Designing a minibinder against a HIT domain-containing protein

This site on a HIT domain-containing protein from Gammaproteobacteria poses a mixed chemical problem. Its helical parts are rich in acids and amides, while its loops hold many nonpolar side chains. A binder has to cover the greasy groups without leaving buried polar ones short of hydrogen bonds.

Target sequence: MTKDFELHADLQRDGIVLADFPLCRLLLCNDSNYPWFIMVPRVAGVKDIYQMNWQDQQQFLNESSALSEILMQCFNGDKMNVAALGNVTPQLHIHHIVRFAADPSWPKPIWGQLPLKPYTESELAELKAKLMPMLNEVIIAS

Starting binder, 65 residues: MSIAEKEELIEEKRATIAEKEEYLAELEAGKDSIKSRYLKRYVAQSIEYLKMKIEELRREIEALQ

Folding the sequences together gives this model.
């Protein structure tokens, strides 16, 4: 049965939808300990990058690269961490995390280091006000 | 596949084409104002990607008819 793409319930619960790129949906992970974003390719039924066709894989990398450059400029980070795990939530989603040499988990991956700290309303508004103007040229304007 | 199932699938693909055509129009309208070489390349590649996906969907509709 062919189905349209639908964002997995876990990602809807744990993330805040920010925008769509031509292929991927961009989420902010609701953990303010790090600038932590999630790209979700809007391809139904895929769990892993290799399952997308070549054109979708290339477009994902195109979008991931544009996002990464903008995030590093926006947050003045030291390194991007880019990872697909998905043992709990199998829908393909790729973490994009801005890391700082001074962040509390450096040099370890962020998983399991700190309790989740949801954004407050004002923190979220401040982040969006800074980031969204920088994304305008790369995202689909609704 | 039944006739009803075919028609439903065709309508889903047409709706997807319409959505992607809106995306394409937005990117094309803004492409010439972009200063960054990297963003120009990203937009050009995204435009070509959308054109290819639209054409694939059109061929799929043709095959169902």
């Amino acid at each position: 049965m062919t189905k349209d793409f639908e964002l997995h319930a876990d990602l809807q619960r744990d993330g805040i939808v920010l925008a769509d790129f031509p292929l991927c949906r961009l989420l902010l992970c609701n953990d303010s300990n790090y600038p932590w974003f999630i790209m979700v390719p809007r391809v139904a039924g895929v769990k892993d990058i290799y399952q997308m066709n070549w054109q979708d894989q290339q477009q994902f990398l195109n979008e991931s690269s544009a996002l990464s450059e903008i995030l590093m400029q926006c947050f003045n980070g030291d390194k991007m961490n880019v990872a697909a795990l998905g043992n709990v939530t199998p829908q393909l989603h790729i973490h994009h995390i801005v890391r700082f040499a001074a962040d509390p988990s450096w040099p370890k991956p962020i998983w399991g280091q700190l309790p989740l700290k949801p954004y407050t309303e004002s923190e979220l508004a401040e982040l969006k006000a800074k980031l969204m103007p920088m994304l305008n040229e790369v995202i689909i304007a609704s | 596949m039944s006739i009803a199932e075919k028609e439903e699938l065709i309508e889903e693909k047409r709706a997807t084409i319409a959505e992607k055509e809106e995306y394409l129009a937005e990117l094309e309208a803004g492409k010439d104002s972009i200063k960054s070489r990297y963003l120009k390349r990203y937009v050009a590649q995204s435009i070509e990607y959308l054109k290819m996906k639209i054409e694939e969907l059109r061929r799929e509709i043709e095959a169902l008819q």

Every structure and every effect on binding here is a computational judgement, not a measurement. Each variant is built from the current lead and compared with it.

1. What happens to target engagement with K to Y at position 20 and Y to M at position 23? Result: Stronger engagement is predicted. Both edits lie in the binder's first helix. Y23 packs against target I140 and hydrogen bonds to target R42, whereas M23 gives up that bond and rests against both P22 and I140 of the target. Binder Y20 only grazes target P22, and the lysine it replaces has no steady contact. Flexible, nonpolar methionine may suit this greasy patch, but neither edit can be credited alone. Both are carried forward.

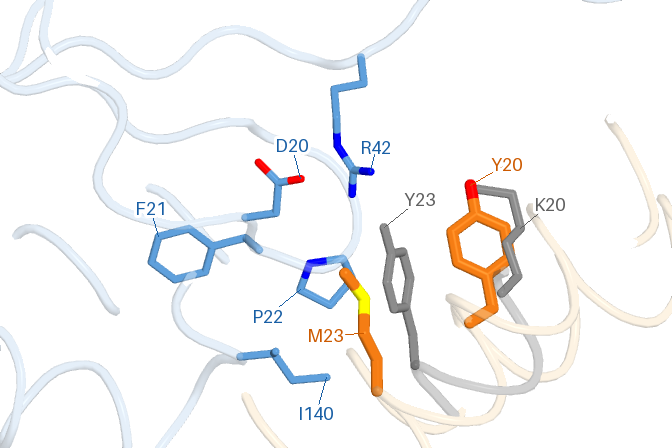
Y to M at position 23 and K to Y at position 20, with old side chains gray, new ones orange, and target residues, including P22, R42 and I140, blue. Here and below, any dashes link polar atoms that lie close in one sampled model; the text follows the consensus of the predictions, so the two can differ.

2. Does T to D at position 16 give the target a stronger partner than the current lead? Result: Yes, a stronger one is predicted. The threonine, in the first helix, has no steady contact, while aspartate brushes target M1 and K3. Elsewhere, binder L27 gains packing against target I140. These small changes do not establish a cause. The edit is kept.

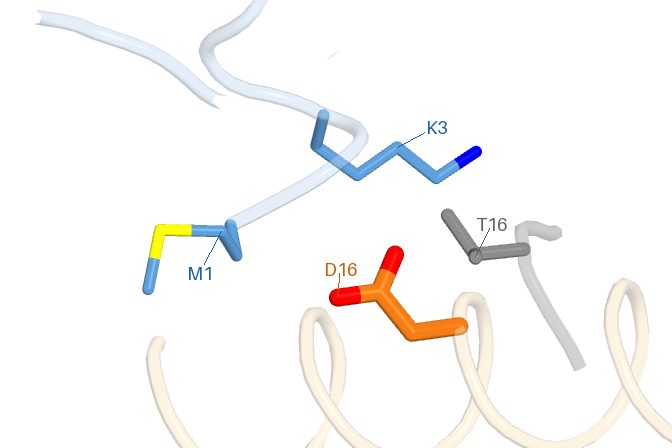
T to D at position 16, with target M1 and K3.

3. What would you anticipate from Y to H at position 20 and E to D at position 26? Result: A decline in predicted binding. Binder E26, in the first helix, lies against target I140 and A141 and hydrogen bonds to the A141 backbone. Aspartate, one carbon shorter, scarcely reaches A141. Position 20 loses a faint contact with target T2, and binder Y49 comes away from target Q55. Lost reach is a plausible cause, though the edits are not separated. Neither is kept.

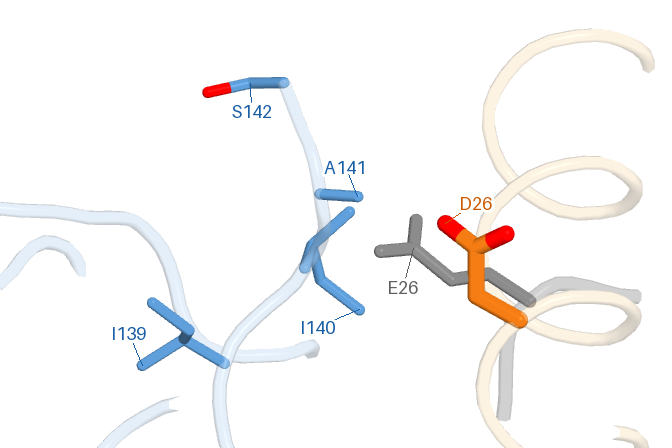
E to D at position 26, with target I140 and A141.

4. How does S to P at position 46 affect target engagement? Result: Far weaker engagement is predicted. Binder S46, in the second helix, hydrogen bonds to target Q59 and N62. With proline, the binder cannot be placed reliably on the target. Proline lacks both the hydroxyl and a backbone NH, so it probably removes those bonds and disturbs the helix. Serine stays.

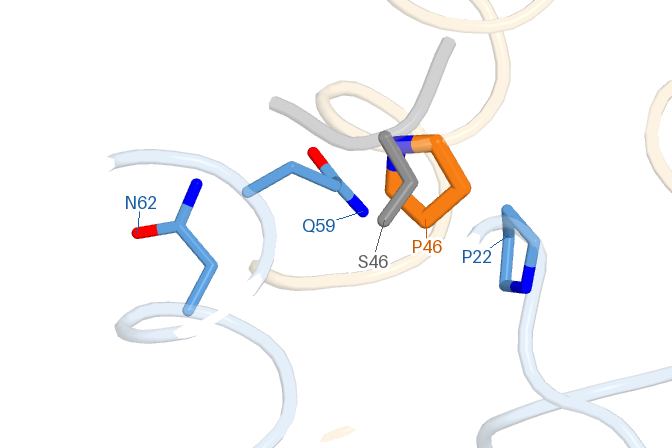
S to P at position 46, with target P22, Q59 and N62.

5. Does D to N at position 16 make a stronger partner? Result: No, an equivalent one is predicted. Acid and amide both touch target M1 and K3 lightly, which suggests that the earlier gain here does not depend on negative charge. The current lead keeps D16.

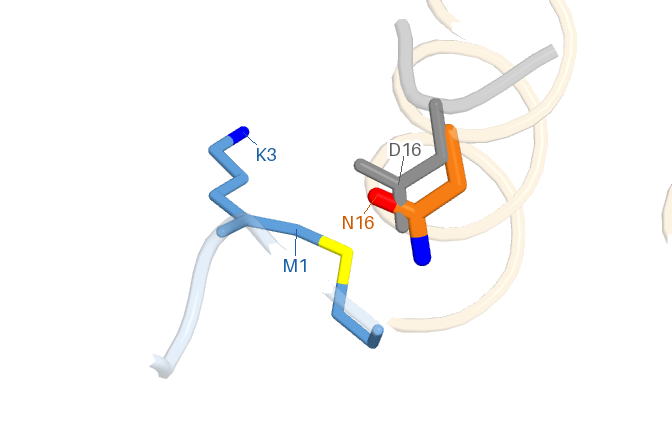
D to N at position 16, with target M1 and K3.

6. If you try Y to Q at position 42, what outcome do you expect? Result: Essentially no change in computed binding. From the second helix, Y42 packs against target F21, N62, E63, A66 and V138, with hydrogen bonds to N62 and the V138 backbone. Glutamine sits against target N62, S65 and A66 and bonds to the backbones of N62 and A66. Binder V43 replaces L39 against target V138, while binder E26 and Y38 gain contacts. The new interactions may offset the lost ring. Tyrosine stays.

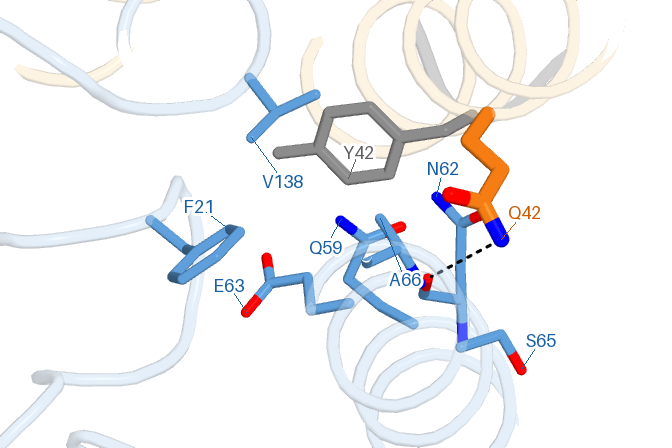
Y to Q at position 42, with target F21, N62, S65, A66 and V138.

7. What is the consequence of Y to H at position 49 for engagement? Result: Weaker engagement is predicted. Binder Y49, in the second helix, lies along target Q55, D56 and Q59 and hydrogen bonds to D56. Histidine keeps both glutamine contacts but loses D56, probably because it cannot reach as far as the tyrosine hydroxyl. New packing between binder Y38 and target S65 does not appear to compensate. The edit is dropped.

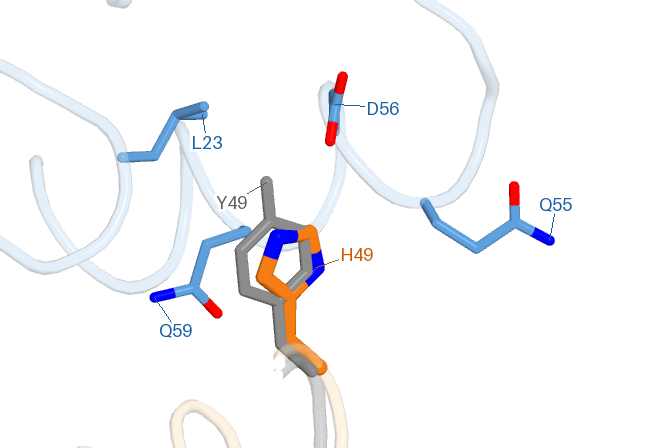
Y to H at position 49, with target Q55, D56 and Q59.

8. Does the target gain a stronger partner from M to I at position 23? Result: No, a weaker one is predicted. Both side chains contact target P22 and I140, but binder L27 loses target I140, and binder L39 shifts from target V138 to E137. Isoleucine branches close to the backbone and may change how the binder settles, so nonpolar character alone seems insufficient. Methionine stays.

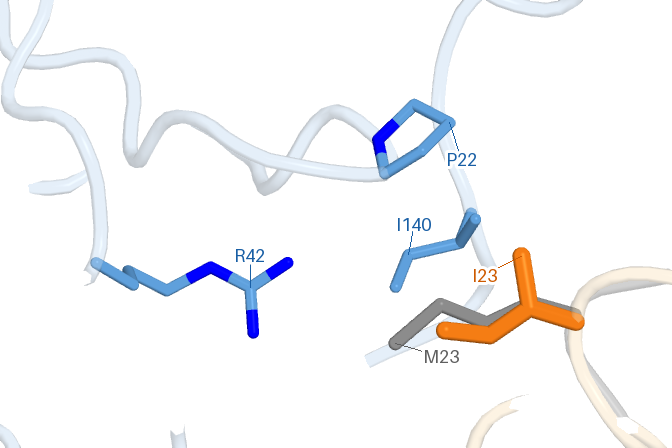
M to I at position 23, with target P22, R42 and I140.

9. What would you expect from A to I at position 15 with L to Q at position 39? Result: Essentially unchanged predicted binding. Position 15, in the first helix, makes no lasting contact with either side chain. In the second helix, L39 touches target A66 and V138, and glutamine retains only V138. That loss seems tolerable in this pairing. Neither edit is adopted.

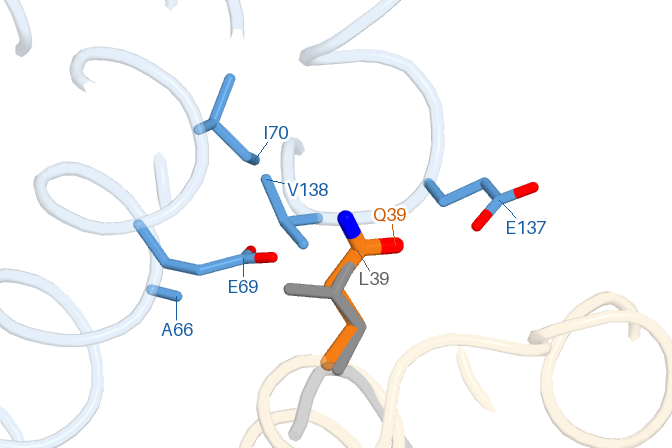
L to Q at position 39, with target A66 and V138.

10. How does engagement respond to E to P at position 26 and L to R at position 27? Result: It is predicted to weaken. Proline still touches target I140 but loses the packing and hydrogen bond at A141. Binder L27 contacts target I140, and arginine adds target P22 and I139, bonding to the latter's backbone. Meanwhile, binder M23 loses I140 and binder Y42 loses its bond to target V138. Proline may distort the first helix, or arginine may displace neighbours. Both are discarded.

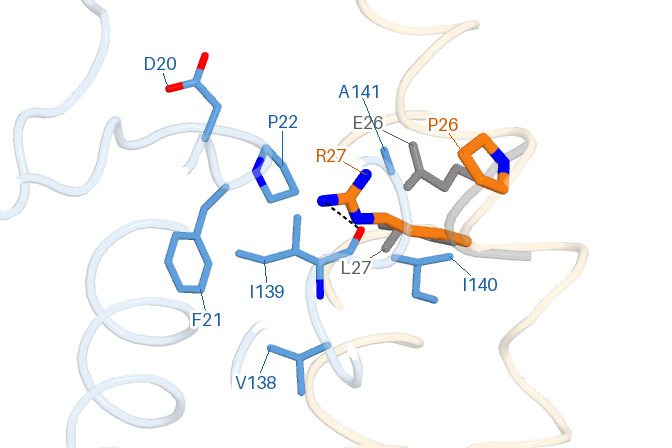
E to P at position 26 and L to R at position 27, with target P22, I139, I140 and A141.

11. Do E to R at position 19 and Q to K at position 45 make a stronger partner? Result: No, a far weaker one is predicted. Binder E19, in the first helix, skims target T2 and R42, and Q45, in the second, rests on target N62. The variant has no dependable modelled arrangement, so its contacts are unknown. Arginine might be repelled by target R42, or lysine might fit poorly beside N62. Neither is kept.

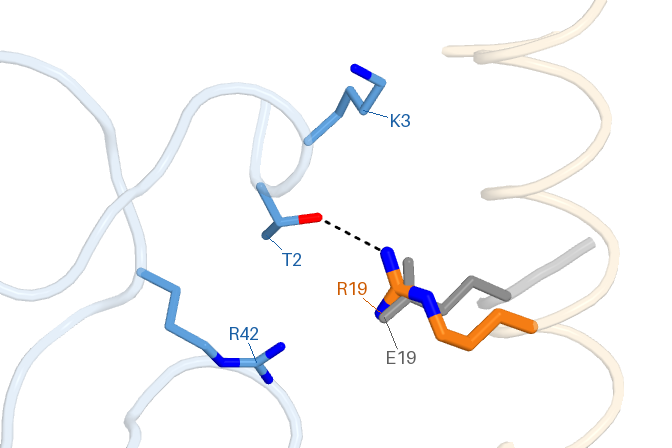
E to R at position 19, with target T2, K3 and R42.

12. If you try L to H at position 50, what do you anticipate? Result: A large decline in predicted binding. Binder L50, in the second helix, only grazes target P22. Histidine contacts it more fully, yet binder L27, L39 and Y42 lose their packing against target I140, V138 and F21, respectively. Leucine may support the fit of the helices in a way that a polar ring cannot. Leucine stays.

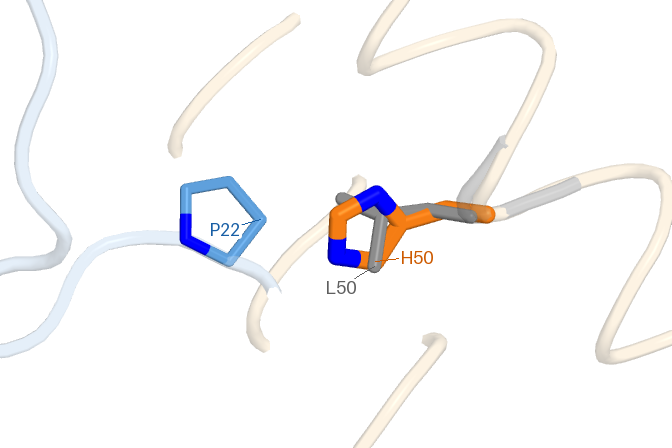
L to H at position 50, with target P22.

13. What does Q to N at position 45 do to engagement? Result: Stronger engagement is predicted. Glutamine packs against target N62, and asparagine keeps that contact while adding a hydrogen bond to it. The shorter side chain probably places its amide where it can pair with the target's. This variant becomes the current lead.

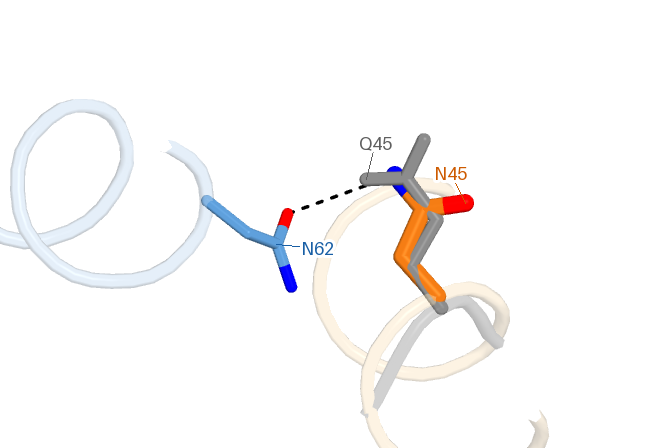
Q to N at position 45, with target N62.

14. Does E to R at position 22 give a stronger partner than the current lead? Result: No, a comparable one is predicted. The glutamate, in the first helix, has no steady contact, while arginine hydrogen bonds to the backbone of target A141. The cost of ordering a long, flexible side chain may cancel the benefit. The edit is not kept.

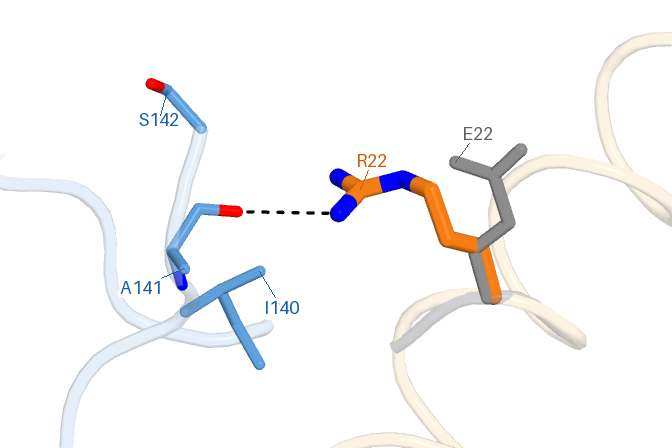
E to R at position 22, with target I140, A141 and S142.

15. What outcome would you expect from E to N at position 12 and A to Q at position 44? Result: Essentially no change in modelled binding. Binder E12, in the first helix, forms a salt bridge with target K3, and asparagine retains only the packing. Position 44, in the second helix, has no steady contact before or after. The salt bridge appears dispensable, at least in this pairing. Neither edit is adopted.

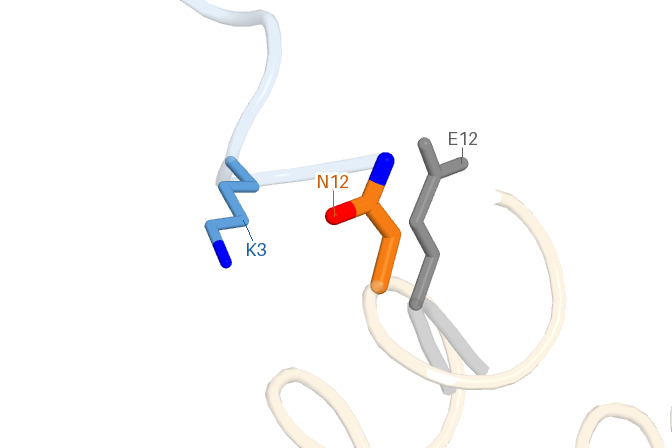
E to N at position 12, with target K3.

16. How does S to G at position 33 affect engagement? Result: It is predicted to stay about the same. At the end of the first helix, both residues merely skirt target E137, so there is probably little to lose. Serine stays.

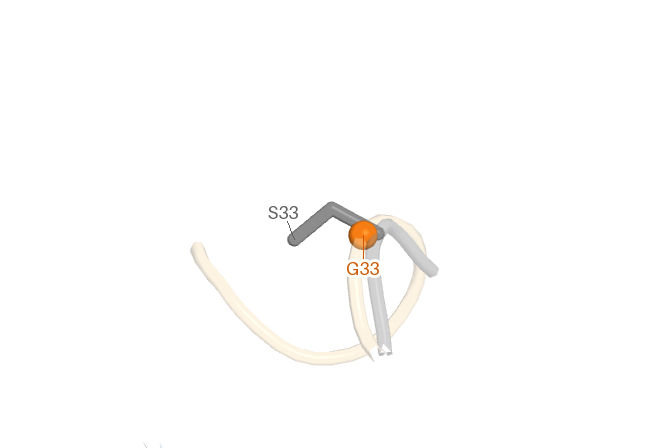
S to G at position 33, with no target residue near enough to be drawn.

The best design overall is variant 13, which carries D16, Y20, M23 and N45. Its predicted binding is far better than the starting binder's, and its interface is modelled with confidence.

Final sequence: MSIAEKEELIEEKRADIAEYEEMLAELEAGKDSIKSRYLKRYVANSIEYLKMKIEELRREIEALQ

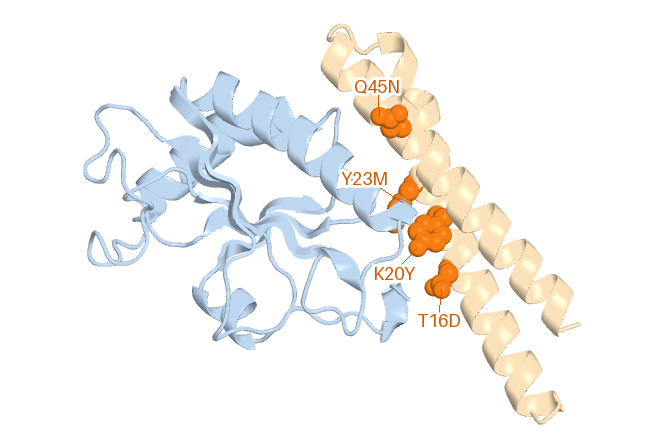
The whole final complex, with the target pale blue, the binder pale orange, and side chains that differ from the start as orange spheres.

Against the target's helical surface, the predictions favor hydrogen bonding groups with the proper reach: binder N45 for target N62, S46 for target Q59 and N62, and Y49 for target D56. Binder K53 also forms a salt bridge with D56, though no variant tests it. Binder Y42 packs broadly, but glutamine serves about as well. Against the target's loops, the predictions favor flexible methionine at position 23 over isoleucine, alongside L27 on target I140 and an E26 long enough to reach target A141. The evidence for binder Y20, E26 and L27 comes only from paired edits. Position 16 suits either aspartate or asparagine.

The predictions argue against proline at position 46 and histidine at 49 or 50, where leucine seems to matter despite its faint contact. They also disfavor the binder pairs H20 with D26, P26 with R27, and R19 with K45. Above all, they favor side chains whose length and shape preserve the surrounding fit, since an added contact alone does not ensure better predicted binding.